User: A phenylalanine on a loop of elongation factor 1-beta, from Euryarchaeota, sits among the side chains of a designed nanobody.

The target is: MGDVALIIKVMPESPEVNRETIVATIKEKFPRVQDIREEPIGFGLVAIKVALVVPDAEGQTETIEATLNAIDGVERAEIVESTLV

The starting binder is: EVQLVESGGRLVRTGGSLRLSCAASGRTSSIYLMGWFRQAPGKEREVVAAIFVDEGRSWHADFVKGRFTISRDNAKNTVYLQMNSLKPEDTAVYYCAALALIGRNGLETYWGQGTQVTVSS

How should I read comparisons between binder mutants?

Advisor: All structures and binding effects here are computed predictions, not laboratory measurements. Each mutant is compared with the parent, the best design so far, and only a mutation that improves on it is carried forward.

User: The binder's Asn105, in CDR3, rests against the target's Val80. Tighter or looser binding after N105D?

Advisor: Neither, really, in the prediction. Aspartate keeps that contact and adds a salt bridge to target Lys9, whose benefit may be offset by the cost of shedding water.

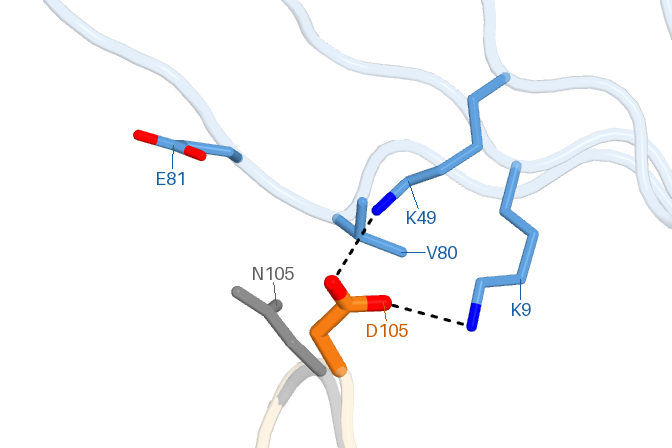
N105D, with the old side chain gray, the new one orange, and target Lys9, Lys49, Val80 and Glu81 blue. The close-ups each come from a single predicted structure, whose polar contacts are dashed; some don't hold up in repeat predictions, and the text doesn't count them.

User: Tyr32, in CDR1, lies against target Met11 and Arg76. Would Y32I compromise the binder's hold?

Advisor: Unlikely; the hold is predicted to tighten, and this mutant becomes the parent. Isoleucine touches the same residues, so a compact aliphatic group may simply fit these strands better than a large ring.

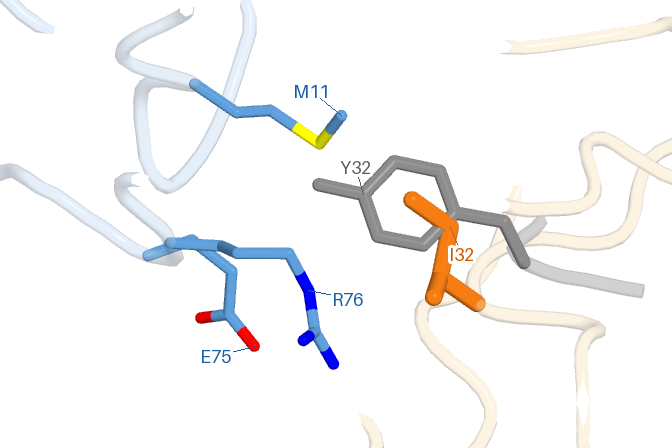
Y32I beside target Met11, Glu75 and Arg76.

User: Leu101, in CDR3, touches target Glu78. Would L101A hurt the grip?

Advisor: No, binding is expected to hold steady. Alanine makes no lasting contact, suggesting that the leucine's packing contributes little.

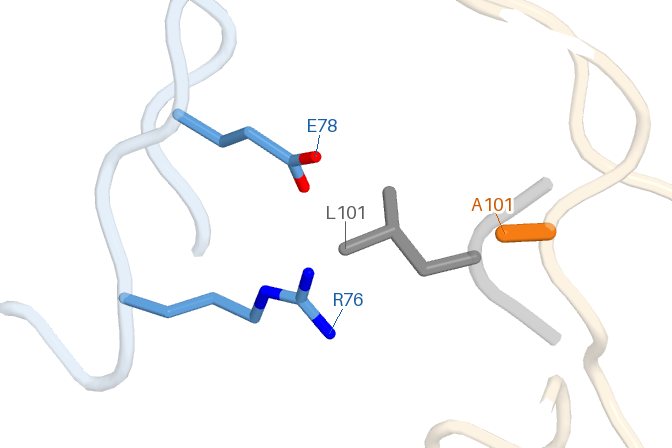
L101A with target Arg76 and Glu78.

User: In this parent, Asn105 only grazes target Val80. Is N105I a tighter or a looser binder?

Advisor: Neither; predicted affinity is about the parent's. Isoleucine settles against that valine, but the added nonpolar contact seems too peripheral to matter.

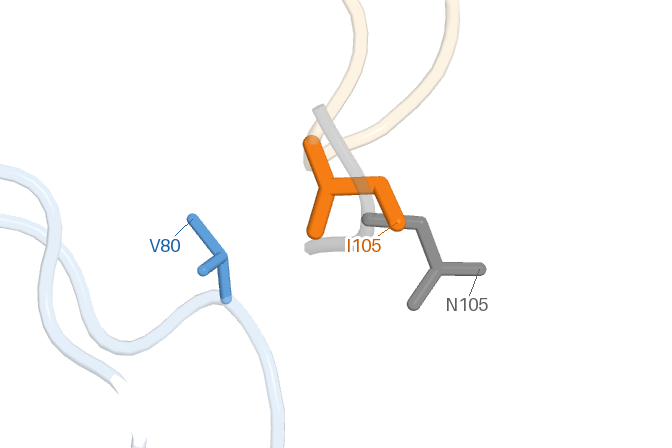
N105I beside target Val80.

User: Ala97, in CDR3, touches the target's loop phenylalanine, Phe43. Is A97L deleterious to binding?

Advisor: Yes, severely so in the prediction. The complex cannot be modelled reliably, leaving no new contacts to interpret. Leucine probably overfills the pocket that receives the ring.

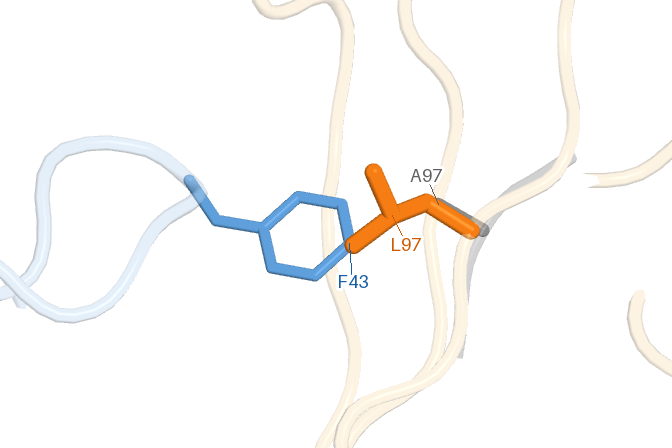
A97L with target Phe43.

User: Glu55, in CDR2, sits near another negative charge, target Glu75. If the binder carried E55S, would binding get stronger?

Advisor: Yes, it is predicted to strengthen, and E55S joins Y32I in the parent. Serine hydrogen-bonds to that glutamate, and binder Leu107 gains contact with target Met11. Trading repulsion for a hydrogen bond is the likely reason.

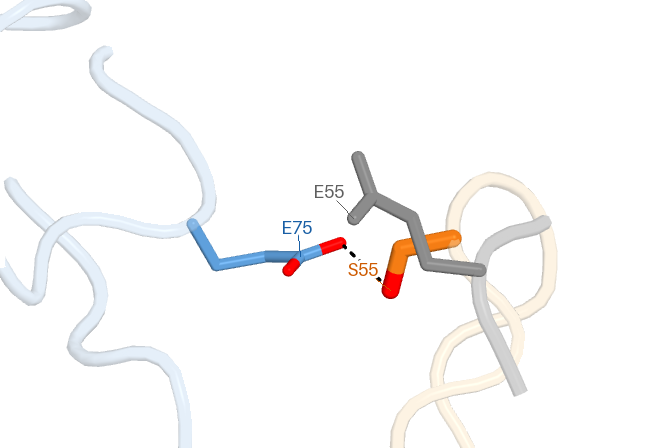
E55S beside target Glu75.

User: Leu99, in CDR3, leans on target Phe43. Tighter or looser after L99F?

Advisor: Looser, as modelled. The new ring reaches target Ile41 as well as Phe43, but binder Phe52 and Leu107 lose target Met11, and binder Thr109 loses Phe43. The extra bulk may displace neighbouring contacts.

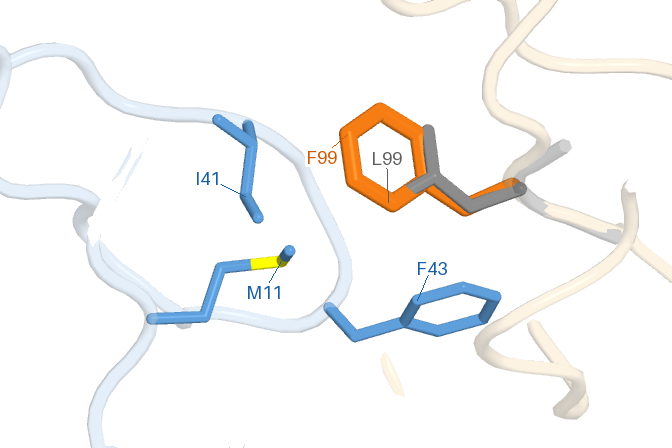
L99F with target Met11, Ile41 and Phe43.

User: Met34, in CDR1, just brushes target Phe43. Would M34R compromise the hold?

Advisor: Unlikely; the predicted hold stays about the same. Arginine also only skims the ring, which may explain why its charge is tolerated, although binder Phe52 loses target Met11.

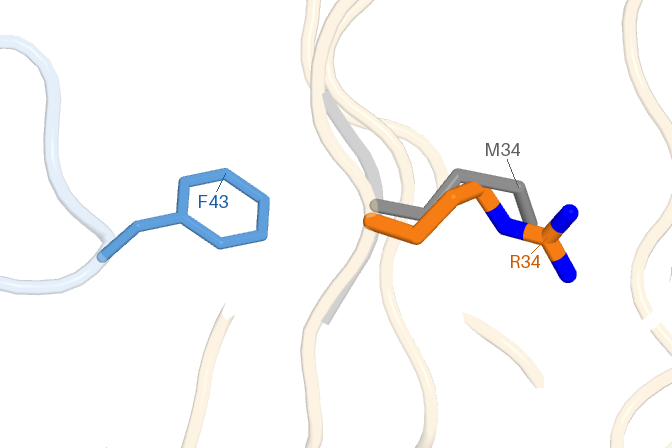
M34R with target Phe43.

User: Trp59, in CDR2, covers target Ser14, Pro15 and Leu45 and hydrogen-bonds to the backbone of target Phe43. Would W59V hurt the grip?

Advisor: Yes, it is predicted to weaken binding greatly. Valine keeps Ser14 and Pro15 but loses Leu45 and the hydrogen bond. Binder Phe52 and Leu107 also leave target Met11, and binder Thr109 leaves Phe43. The indole apparently spans both target loops, whereas valine's side chain is short and cannot donate a hydrogen bond.

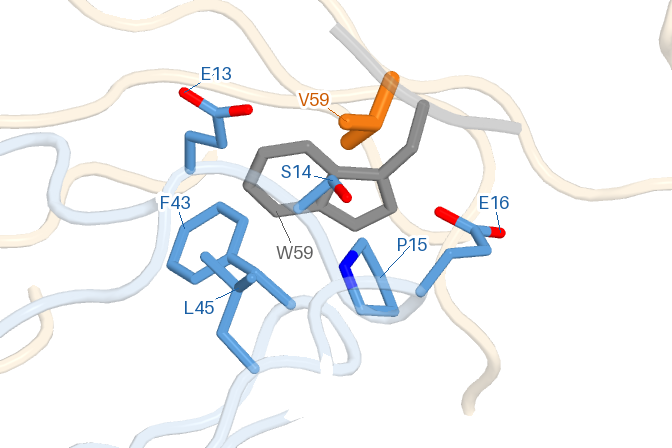
W59V with target Ser14, Pro15, Phe43 and Leu45.

User: The binder's Ile32 contacts target Met11 and Arg76. Relative to the parent, is I32V tighter or looser?

Advisor: Neither; computed affinity is similar. Valine keeps both contacts, so either branched side chain seems sufficient.

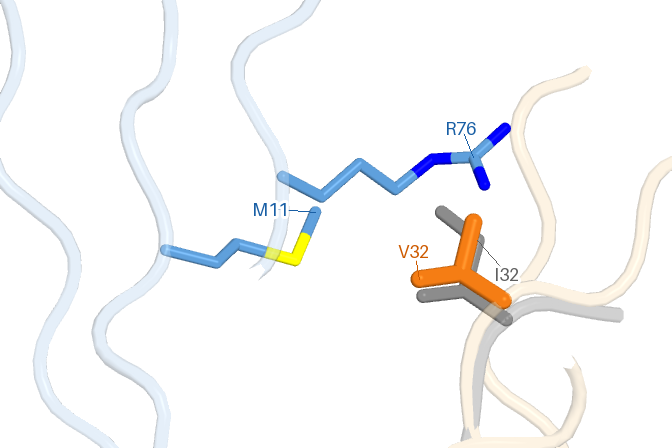
I32V beside target Met11 and Arg76.

User: Leu33, in CDR1, sits against target Phe43. Is L33W deleterious?

Advisor: Yes, predicted binding is far worse, and no dependable bound arrangement emerges. Tryptophan plausibly takes up space the target's ring needs.

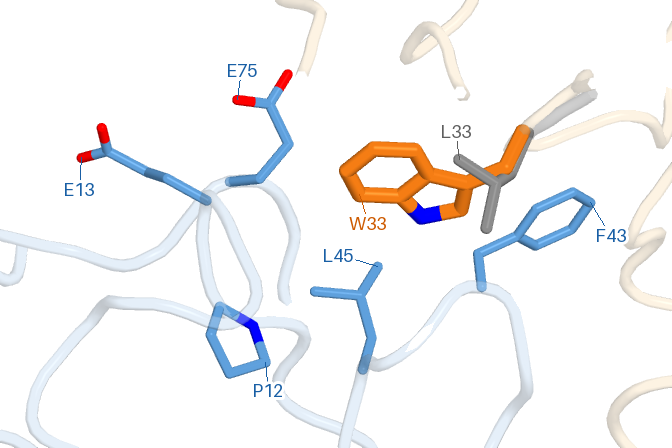
L33W with target Pro12, Glu13, Phe43, Leu45 and Glu75.

User: The binder's Leu101 still touches target Glu78. Would binding get stronger with L101M?

Advisor: No, it is expected to stay about the same. Methionine meets target Val80 instead, while binder Phe52 loses target Met11. This position appears undemanding.

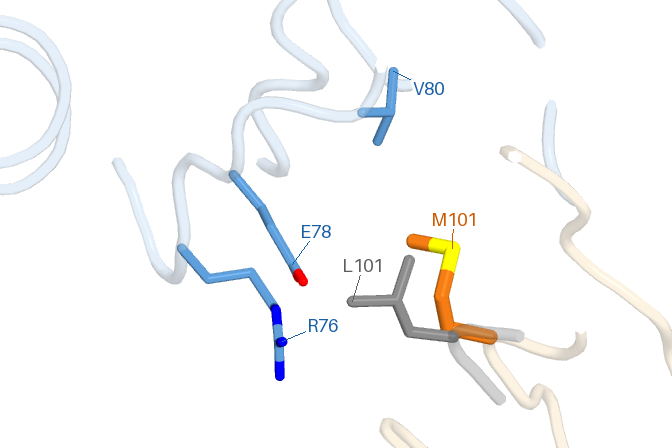
L101M with target Arg76, Glu78 and Val80.

User: Back at binder Leu33, against target Phe43: tighter or looser after L33Q?

Advisor: Much looser, by prediction. Glutamine still touches the ring, but binder Trp59 loses its backbone hydrogen bond and its contact with target Leu45. Binder Leu107 shifts from target Met11 to Ile41, and binder Asp62 approaches the like-charged target Glu16. A polar amide probably suits this oily pocket poorly and unsettles the surrounding fit.

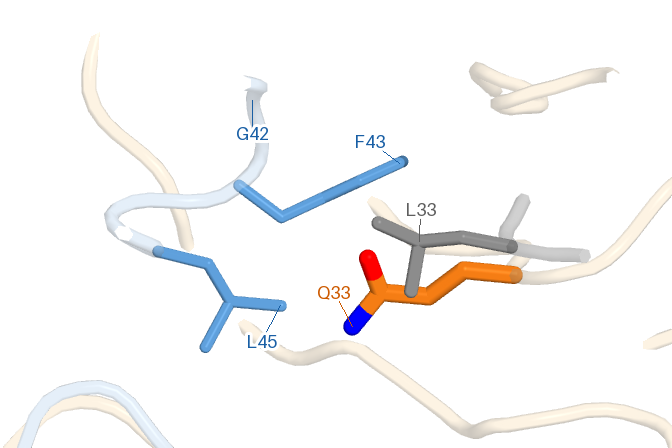
L33Q with target Gly42, Phe43 and Leu45.

User: Ala98, in CDR3, hardly reaches target Phe43. Would A98I compromise the hold?

Advisor: Unlikely; the modelled hold is essentially unchanged. Isoleucine's contact is just as marginal, perhaps because this side chain points away from the pocket.

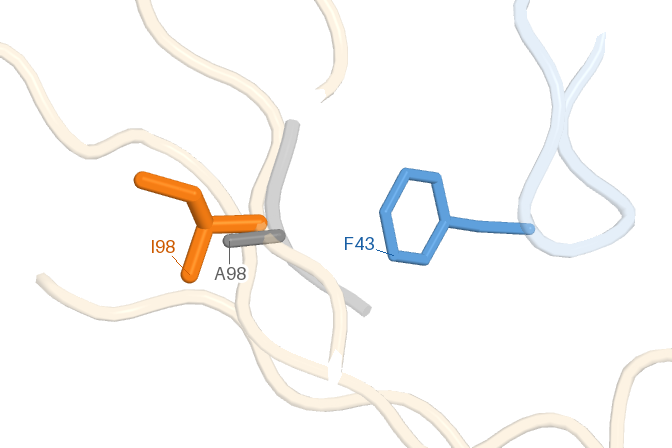
A98I with target Phe43.

User: Gly103, in CDR3, has no consistent contact with the target. Would G103S hurt the grip?

Advisor: No, predicted binding holds steady. Serine does not engage the target either, so there is presumably little to change.

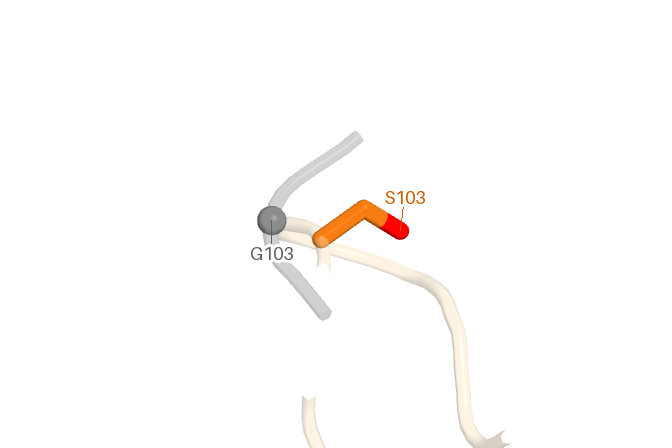
G103S, with no target residue near enough to draw.

User: The binder's Ala97 borders target Phe43. Is A97T tighter or looser than the parent?

Advisor: Looser, in the prediction. Threonine keeps that contact, but binder Thr109 loses it, and binder Phe52 loses target Met11. Even modest added bulk seems to crowd this spot, though less severely than leucine.

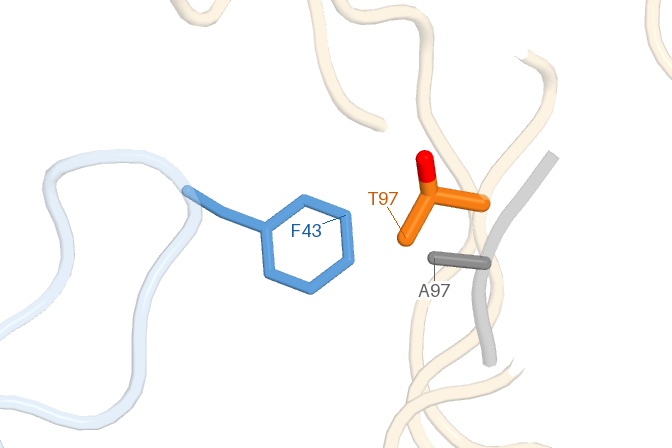
A97T beside target Phe43.

User: Gly106, in CDR3, makes no lasting contact with the target. Is G106L deleterious?

Advisor: No, it is computed to be neutral. Leucine finds no stable partner either. Binder Phe52 loses target Met11, and binder Asp54 loses its salt bridge to target Arg76, apparently at little cost.

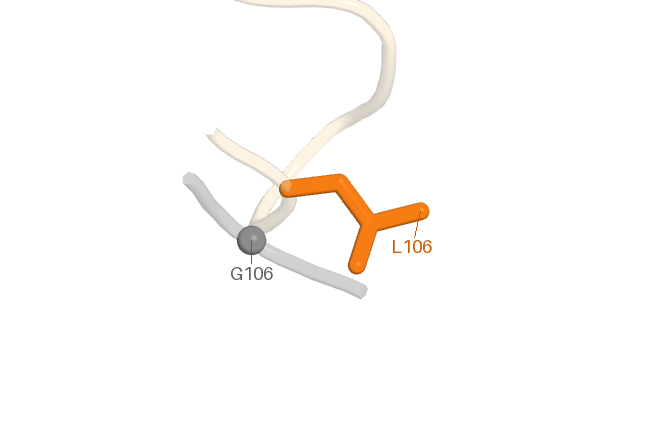
G106L, with no target residue close enough to show.

User: In the parent, Asp54 of CDR2 forms that salt bridge with target Arg76. Would D54S strengthen binding?

Advisor: No, predicted binding stays about the same. Serine gives up the bridge without a replacement, suggesting that the pairing is worth little.

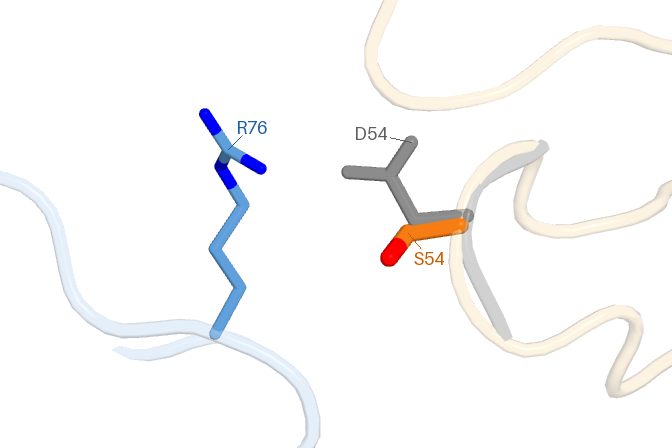
D54S with target Arg76.

User: And reversing the charge of binder Asp54, opposite target Arg76: tighter or looser after D54R?

Advisor: Neither, really, as modelled. The positive charges now sit close together, and binder Phe52 and Leu107 lose target Met11. The contacts do not explain why this is tolerated.

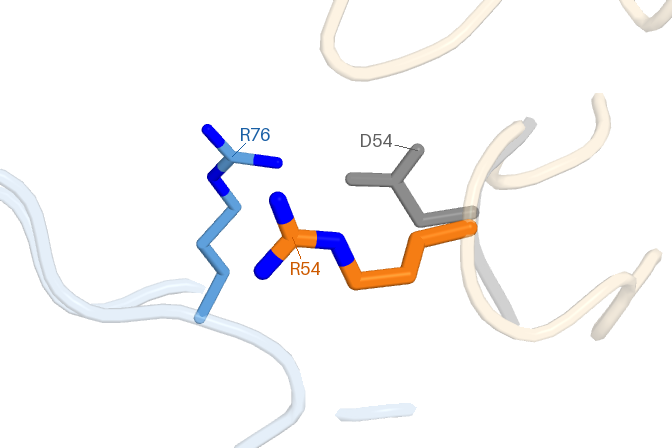
D54R beside target Arg76.

User: Which design is best overall?

Advisor: The one carrying Y32I and E55S, which is predicted to bind far better than the start and has a confidently modelled interface.

Its sequence is: EVQLVESGGRLVRTGGSLRLSCAASGRTSSIILMGWFRQAPGKEREVVAAIFVDSGRSWHADFVKGRFTISRDNAKNTVYLQMNSLKPEDTAVYYCAALALIGRNGLETYWGQGTQVTVSS

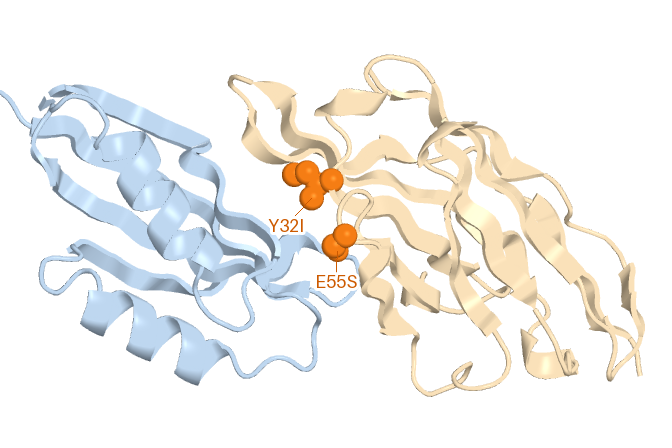
The whole final complex, with the target pale blue, the binder pale orange, and binder Ile32 and Ser55 as orange spheres.

User: What does this target want from a binder?

Advisor: The predictions favor a snug, largely nonpolar pocket around target Phe43. Keep binder Leu33 and Leu99 medium-sized and aliphatic, and Ala97 small. Avoid extra bulk at these positions, and a polar amide at 33. Binder Phe37, Val47, Ala50 and Thr109 complete the pocket, though no mutant tests them. Alongside it, the predictions strongly favor keeping binder Trp59, which combines broad packing with a hydrogen bond to the target's backbone.

Over target Met11 and Arg76, they favor a compact branched residue, isoleucine or valine, at binder position 32. Facing target Glu75, they favor a small, neutral hydrogen-bonding residue at binder position 55 over a negative charge. Binder Phe52 lies against target Glu13 and Glu75, and binder Arg57 forms salt bridges with both, but neither is tested by substitution.

Binder positions 34, 54, 98, 101, 103, 105 and 106 tolerate the mutations tried. Gaining or losing a salt bridge or a packing contact there leaves predicted binding much the same, so an extra contact alone is weak evidence of a better design.